Residue replacements in a minibinder against a bacterial YbaK/aminoacyl-tRNA synthetase-associated domain protein

The target is a YbaK/aminoacyl-tRNA synthetase-associated domain-containing protein from Bacteria, and the binder is a minibinder of 79 residues.

Target sequence: MPDVEEYLKSNGIEFVRHEHPAIFTMADEEKYCPHIPGVAGKNLVIKGKKTGRIFLVILATAKRADLKKFAKIAGESKISFAGPEILREKLDLEPGSVSPFGLINDKNHEIFVYIDKELYETDLLNFHPNINTASLEITKEMFRKFLELLQNKIEIIEL
Starting binder, the first reference: MDEKDEEIVSDIIKKIYKKYAKNPEKPSIQIEFLEDDGLELSFNLDKEKLKEFKKEFKKELKEKVPKNAEKILKNIKIV

In silico complex, binder last:
């Protein structure tokens, strides 16, 4: 698996690394990471049950995902979360460690990326670098620079 | 389900996961509480350990969040 931080540095994408205990929930975030700058993002890998399409949905950790609304926006009649086997196959990641930076492992650019507009327009963000014991503080400009490197189809939506 | 109940449920999940995980210091787990009171849980436990997890999870829910235990069990999806 390529080192996320080395990939970002080699492409001129600036960030600040923060280490912390493992984060599983919003309550853990408030307990362990009250001083990490930026809005924390979360990353849901979703499968269209009939189409087989794989989605990465990115939104603020504090925001509760509305999967019915997402399915309608994406034009999917039935969806589910992708299981560990799909995460390993498509992203080379484990549950709890998914991040937008995992998209560097999607060699065929098959994953459809949907980003919540509120998060997309947030000036300062943090995401895990494919491990849940660190967070990368990244500006809106640097996050968008990363997105521009991707060949995946990316849509900004209102969730 | 309110935030206090979600915290209790999360603590139950983490406690049982640590018992059965091959590497509890490097956890591979995602807990997602959804807008419609759904709960999605993803982790890498094998089939035998998943059976034991479900058994203990059901028991702990009934003891610690008895008002919501059946609703949670009905709405949880483990992937």
């Amino acid at each position: 698996m390529p080192d996320v931080e080395e990939y970002l540095k080699s492409n001129g994408i600036e960030f600040v690394r923060h280490e912390h205990p493992a984060i599983f929930t919003m309550a853990d975030e408030e307990k362990y990471c009250p001083h990490i700058p930026g809005v924390a993002g979360k990353n849901l890998v979703i499968k269209g049950k009939k189409t087989g399409r794989i989605f990465l949905v990115i939104l603020a950790t504090a925001k509760r995902a509305d999967l019915k609304k997402f399915a309608k926006i994406a034009g999917e009649s039935k969806i589910s979360f992708a299981g560990p086997e799909i995460l390993r196959e498509k992203l080379d990641l484990e549950p709890g460690s998914v991040s937008p930076f995992g998209l560097i492992n999607d060699k065929n650019h098959e994953i459809f990326v949907y980003i919540d507009k509120e998060l997309y327009e947030t000036d300062l963000l943090n995401f895990h670098p494919n491990i849940n014991t660190a967070s990368l503080e990244i500006t809106k400009e640097m996050f968008r620079k990363f997105l521009e490197l991707l060949q995946n189809k990316i849509e900004i939506i209102e969730l | 389900m309110d935030e206090k109940d979600e915290e209790i449920v999360s603590d139950i999940i983490k406690k049982i996961y640590k018992k059965y995980a091959k590497n509890p210091e490097k956890p591979s787990i995602q807990i997602e509480f959804l807008e419609d009171d759904g709960l999605e849980l993803s982790f890498n436990l094998d089939k035998e350990k998943l059976k034991e997890f479900k058994k203990e999870f059901k028991k702990e829910l009934k003891e610690k969040v008895p008002k919501n235990a059946e609703k949670i069990l009905k709405n949880i999806k483990i992937v």

Every structure and every binding effect described here is computed, not measured.

1. The first mutant carries K14Q/E35M, one replacement in the binder's helix 1 and one in the loop after strand 1. It is expected to be a much weaker binder than the reference. In the reference, K14 lies against the target's F24 and forms a salt bridge with its D28, while E35 pairs backbone to backbone with A65 and rests on D66. The mutant has no dependable predicted pose, so its new contacts cannot be read. Glutamine has no charge to offer D28, which may be part of the cost. The reference stays.

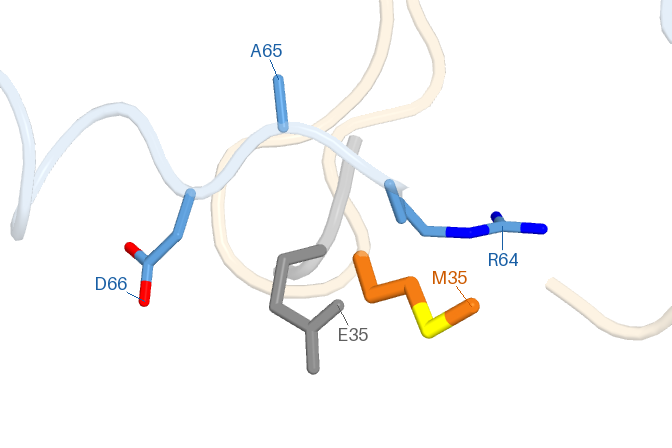
Old side chains are gray, new ones orange and target residues blue: E35M, laid onto the earlier design's pose, near target residues R64, A65 and D66. Throughout, dashed lines are the polar contacts of just the one model drawn; the text counts only contacts that most of the models share.

2. The next mutant combines F33M, in strand 1, with E35A, in the loop that follows. A much weaker binder is expected. F33 makes only marginal contact with the target's R64, whereas E35 has its backbone bond to A65 and its contact with D66. Neither methionine nor alanine can be placed with confidence. The old contacts do not explain so large a loss, and the two replacements cannot be separated. The reference is unchanged.

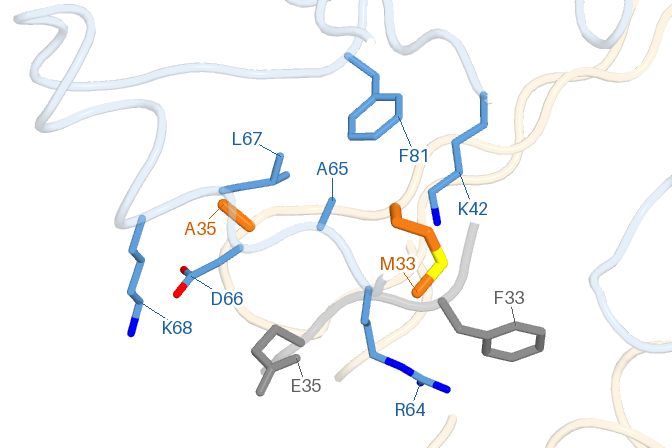
E35A and F33M, laid onto the earlier design's pose, with target residues including R64, A65, D66 and F81.

3. P27L/L34M alters the loop before strand 1 and a position within that strand. The mutant is expected to be a weaker binder, by a plain margin. L27 keeps proline's contact with the target's F24, loses A22 and gains a backbone hydrogen bond to N132. M34 still covers L67 and F81, and adds A65. Elsewhere, the binder's N44 gives up its hydrogen bond to R88 and rests on P84 instead. That lost polar contact may outweigh the gains. The reference stays.

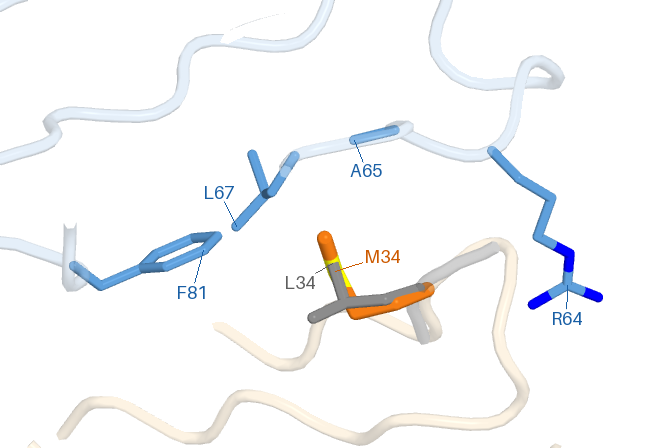
L34M beside target residues R64, A65, L67 and F81.

4. This mutant joins three conservative replacements, E6D in helix 1, L34I in strand 1 and E35D in the loop after it. Conservative or not, they are expected to give a much weaker binder. In the reference, E6 forms a salt bridge with the target's R64, L34 covers L67 and F81, and E35 contacts A65 and D66. No reliable pose is predicted for the mutant. Aspartate keeps the negative charge but is shorter than glutamate, so E6D may reach R64 less well. The reference is retained.

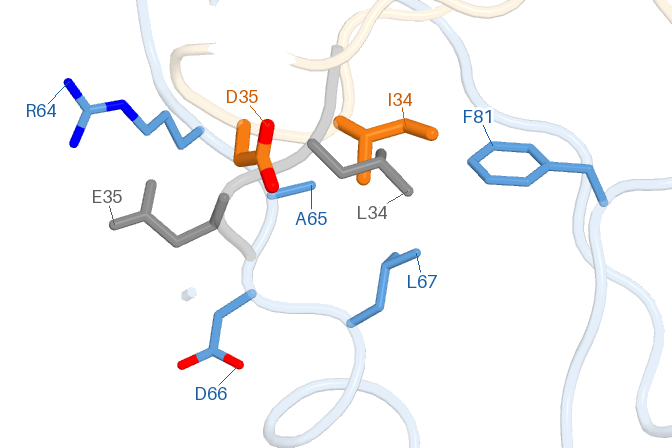
L34I and E35D beside target residues R64, A65, D66, L67 and F81.

5. P27K/V79E places a charged residue in the loop before strand 1 and another in strand 3, near the binder's C-terminus. The result is expected to be a weaker binder. P27 sits against the target's A22 and F24, but K27 only grazes F24 and a group of residues from E94 to S97, along with N132. V79 rests on G83, while E79 shifts to F81. N44 also loses its hydrogen bond to R88. A charged lysine is probably a poor substitute for proline beside aromatic F24. The reference does not change.

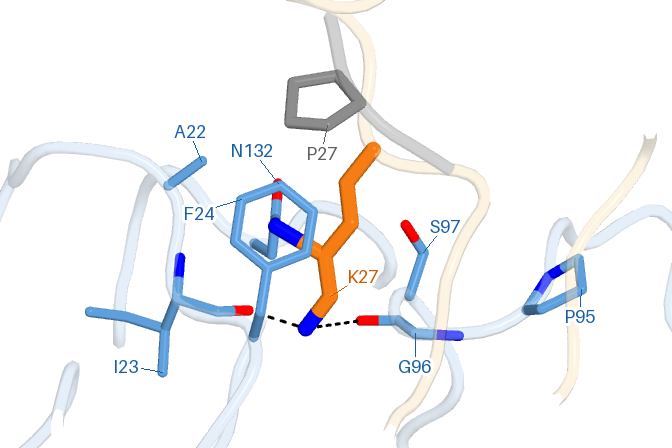
P27K near target residues A22, F24, P95, S97 and N132.

6. E32R/F33V changes two neighbors in strand 1. The mutant is expected to be a much weaker binder. E32 holds a salt bridge with the target's K42 and also contacts L44 and F81; F33 barely meets R64. The mutant's pose is not trustworthy, so no new contacts can be given. Arginine would set a positive charge against K42 where a negative one had been, and repulsion is a likely contributor. The reference remains in place.

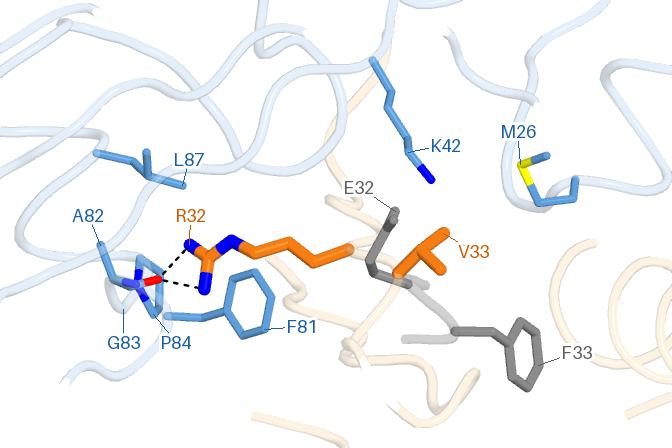
E32R and F33V with target residues including K42, F81, P84 and L87.

7. E35T/N44H touches two binder loops, one on each side of strand 2. Again a much weaker binder is expected. E35 supplies the backbone bond to the target's A65 and the contact with D66, and N44 hydrogen-bonds to R88. Neither threonine nor histidine settles into a confident position. Both loops lose their original side chains at once, so the blame cannot be divided. The reference carries on.

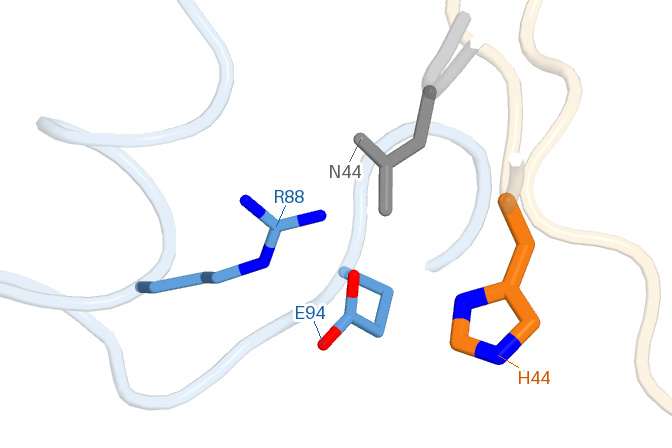
N44H beside target residues R88 and E94.

8. Three replacements come together here: S28A in the loop before strand 1, F33L within that strand and F43W in strand 2. The mutant is expected to be a much weaker binder. The reference contacts are modest, with S28 resting on the target's E94, F33 grazing R64, and F43 doing the same to P84 and P95. The mutant's pose is unreliable. Contacts this slight do not account for the size of the drop. The reference stays.

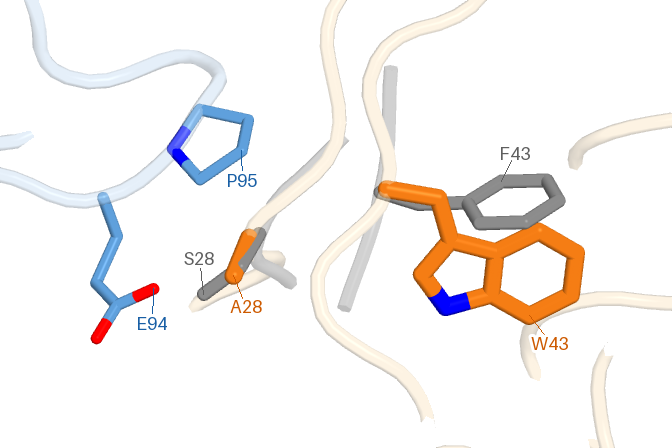
S28A and F43W beside target residues E94 and P95.

9. F33V/E35G/E40Y spans strand 1, the loop after it and strand 2. Its expected standing is that of a much weaker binder. F33 has little contact to lose, but E35 has its links to the target's A65 and D66, and E40 lies against F81. The prediction gives no dependable placement for the three new residues. Glycine is the most flexible residue, so E35G may loosen the loop. The reference is kept.

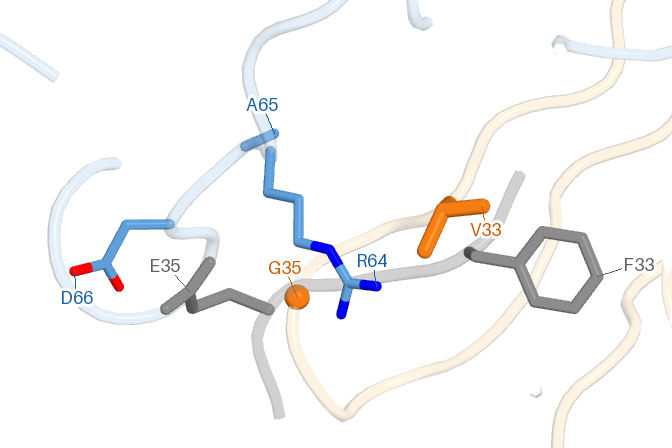
E35G and F33V near target residues R64, A65 and D66.

10. L34D/F43Y pairs a replacement in strand 1 with one in strand 2. This mutant is expected to be a much weaker binder. L34 covers the target's L67 and F81, while F43 only skims P84 and P95. No firm pose emerges for the mutant. Aspartate is charged where leucine was greasy, and that is a poor match for L67 and F81. The reference stands.

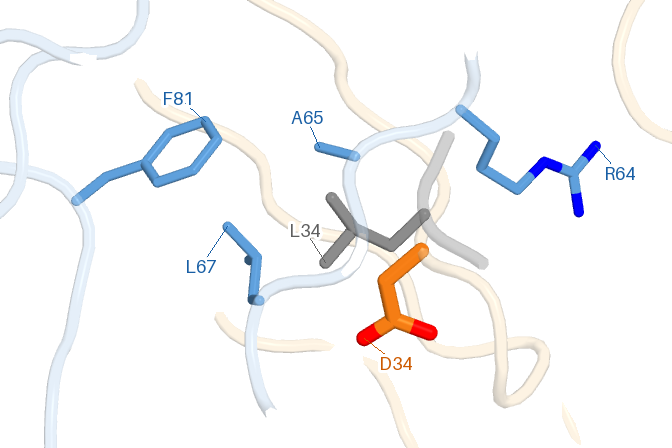
L34D beside target residues R64, A65, L67 and F81.

11. S28G/I29M alters adjacent residues where the loop leads into strand 1. The mutant is expected to be a much stronger binder, and it becomes the new reference. S28 had rested on the target's E94; G28 instead pairs backbone to backbone with P95. M29 keeps both of isoleucine's contacts, with F24 and with the backbone of P95. In helix 1, S10 and K14 now reach T25 and K18 reaches F24, while P27 leaves A22 and F24, and I31 leaves T25. The added backbone pairing may help, although the two replacements are not tested apart.

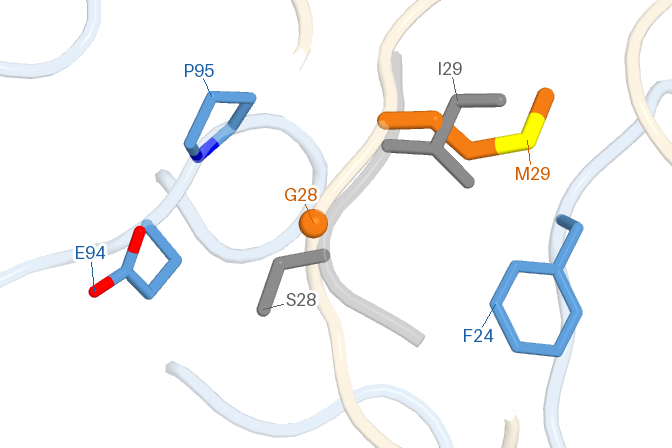
S28G and I29M beside target residues F24, E94 and P95.

12. E3D/G28E is built on the new reference, with one replacement near the start of helix 1 and one in the loop before strand 1. A much weaker binder is expected. D3 makes marginal contact with the target's R64, where E3 had no steady contact. E28 loses G28's backbone bond to P95 and lies against E94, a residue of the same charge. The helix 1 contacts gained with S28G/I29M, from S10, K14 and K18, disappear too. Repulsion from E94 is a plausible cause. The reference keeps G28.

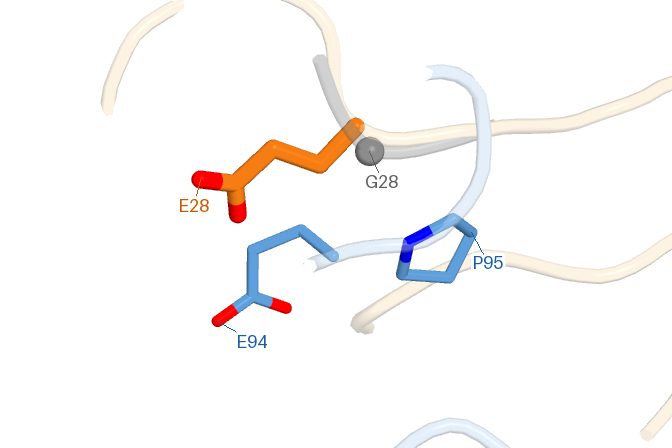
G28E beside target residues E94 and P95.

13. S10E/F43L combines a helix 1 replacement with one in strand 2. The mutant is expected to be a stronger binder, and both changes are carried forward. S10 rested on the target's T25; E10 does so too, and its side chain adds a hydrogen bond to the backbone of M26. L43 skims P84 and P95 just as F43 did. N44 regains its hydrogen bond to R88. Glutamate's longer, polar side chain may account for some of the gain, but F43L came with it.

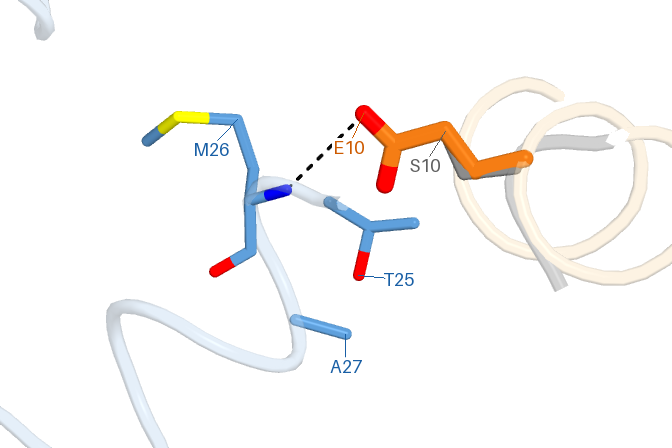
S10E beside target residues T25, M26 and A27.

14. E48D/K77N falls in helix 2 and strand 3. The mutant is expected to bind about as well as the reference. Neither original residue has a steady contact with the target; D48 has none either, and N77 only brushes S80. Small shifts appear elsewhere, as the binder's Q30 meets F81, E32 meets A65, and E40 hydrogen-bonds to the backbone of F81. They bring no predicted advantage. The reference is not replaced.

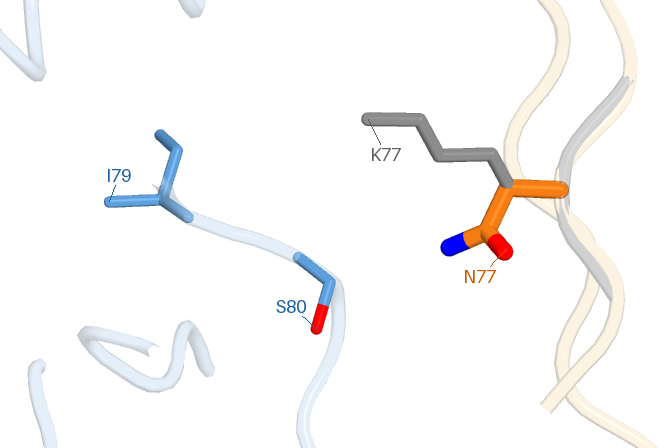
K77N near target residues I79 and S80.

15. Y17F/K47P makes one replacement in helix 1 and one in helix 2. Predicted binding is essentially unchanged. Y17 only grazes the target's F24, and F17 does the same, one aromatic ring standing in for another. Position 47 has no steady target contact before or after. With so little altered at the interface, a level result is unsurprising. The reference stays as it was.

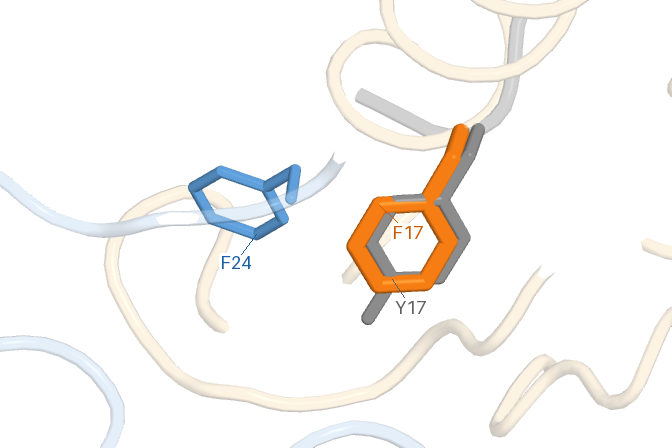
Y17F beside target residue F24.

16. E7K/K51E swaps the charge at one position in helix 1 and one in helix 2. No real difference in binding is expected. E7 has a marginal contact with the target's A27, whereas K7 forms a salt bridge with the target's E30. Residue 51 has no steady contact in either form. The new salt bridge matches opposite charges, yet the prediction gives it no net credit. The reference is kept.

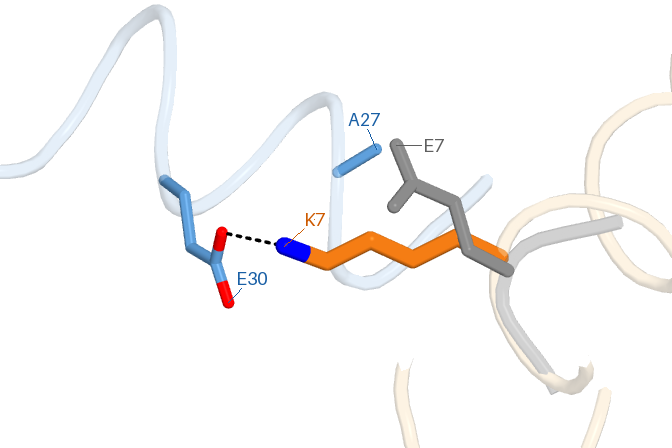
E7K beside target residues A27 and E30.

17. K18F/S42V/I76V reaches helix 1, strand 2 and strand 3. The mutant is expected to be a stronger binder and becomes the reference. F18 keeps lysine's contact with the target's F24, now aromatic against aromatic. S42 had touched only P95, but V42 covers F81, G83, P84 and P95. Position 76 has no steady contact either way. Valine's greasy side chain suits that largely nonpolar patch, which may explain part of the gain; the three changes are not separated.

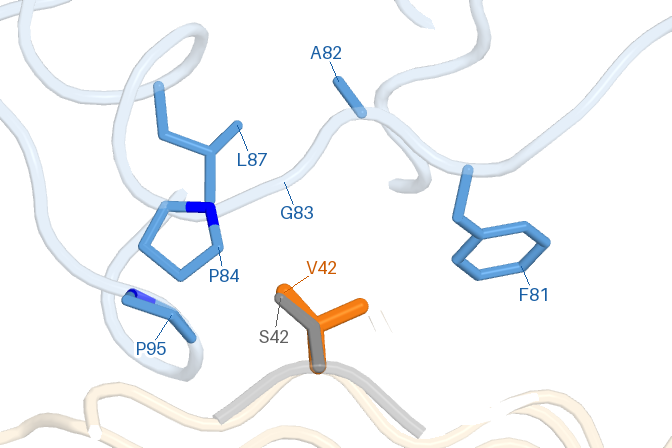
S42V beside target residues F81, G83, P84, L87 and P95.

18. E10N/N44W changes helix 1 and the loop after strand 2. It is expected to be a much weaker binder. N10 still touches the target's T25 but loses M26, including the hydrogen bond to its backbone. N44 had hydrogen bonds to R88 and E94 and a contact with P95; W44 lies against all three and P84, without those bonds. Extra bulk seems not to repay the lost polar contacts. The reference stays.

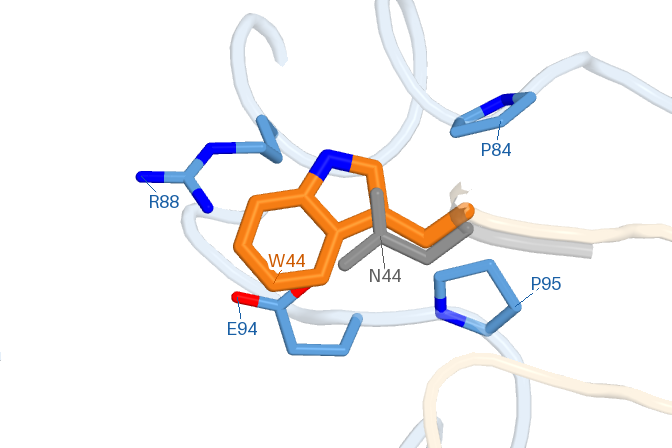
N44W beside target residues P84, R88, E94 and P95.

19. F33A/E40N/N44F spans strand 1, strand 2 and the loop beyond. Here too a much weaker binder is expected. A33 grazes the target's R64 as F33 did, and N40 remains on F81. F44 touches R88, E94 and P95 but makes neither of asparagine's hydrogen bonds. Contacts with A27, M26 and P84, from the binder's E7, E10 and V42, also go. The missing bonds at position 44 are a likely part of the loss. The reference is unchanged.

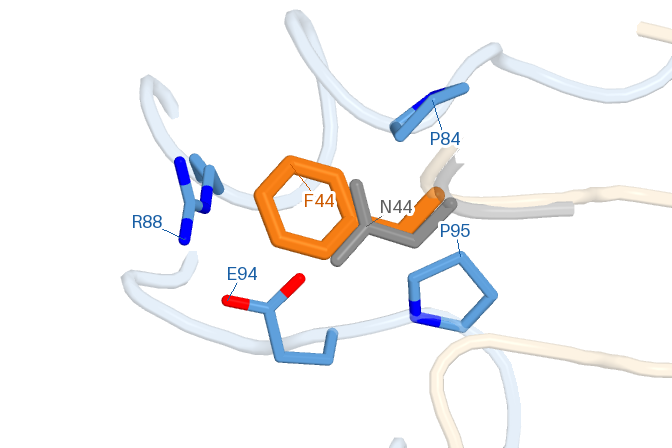
N44F beside target residues P84, R88, E94 and P95.

The best design overall is therefore the reference set by mutant 17. It carries S10E/K18F/S28G/I29M/S42V/F43L/I76V relative to the starting binder and is expected to be a much stronger binder than that start.

Best design: MDEKDEEIVEDIIKKIYFKYAKNPEKPGMQIEFLEDDGLELVLNLDKEKLKEFKKEFKKELKEKVPKNAEKILKNVKIV

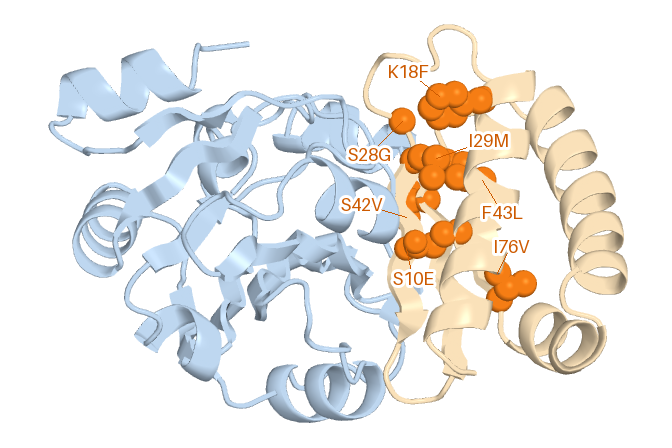
The whole complex, with the target pale blue, the binder pale orange and the side chains that differ from the start shown as orange spheres.

What the predictions favor is a binder matched to each part of this target. Along helix 1, they favor acidic side chains at positions 6 and 10, facing the target's R64 and the backbone of M26, a lysine at 14 for D28, and an aromatic residue at 18 against F24. At 28, glycine does best: it allows close backbone pairing with P95, while glutamate there meets the like charge of E94. Methionine at 29 keeps the contact with F24.

In strand 1, E32 answers the positive charge of K42, and L34 offers a greasy surface to L67. In strand 2, valine at 42 suits the patch formed by F81, G83, P84 and P95. N44 then supplies hydrogen bonds to R88 and E94; histidine, tryptophan and phenylalanine there all appear in much weaker predicted binders.

The predictions advise against reversing the charge at 32, placing a charge at 34, or trading N44 for bulk. They also favor leaving E35 and F33 alone, since every mutant that changes either is predicted to be much weaker, though F33 barely touches the target and its role is unexplained. Positions with little target contact, such as 47, 48, 51 and 77, tolerate the replacements tried. Nearly all these lessons come from replacements made together, so each is a lead to test singly, not a settled rule.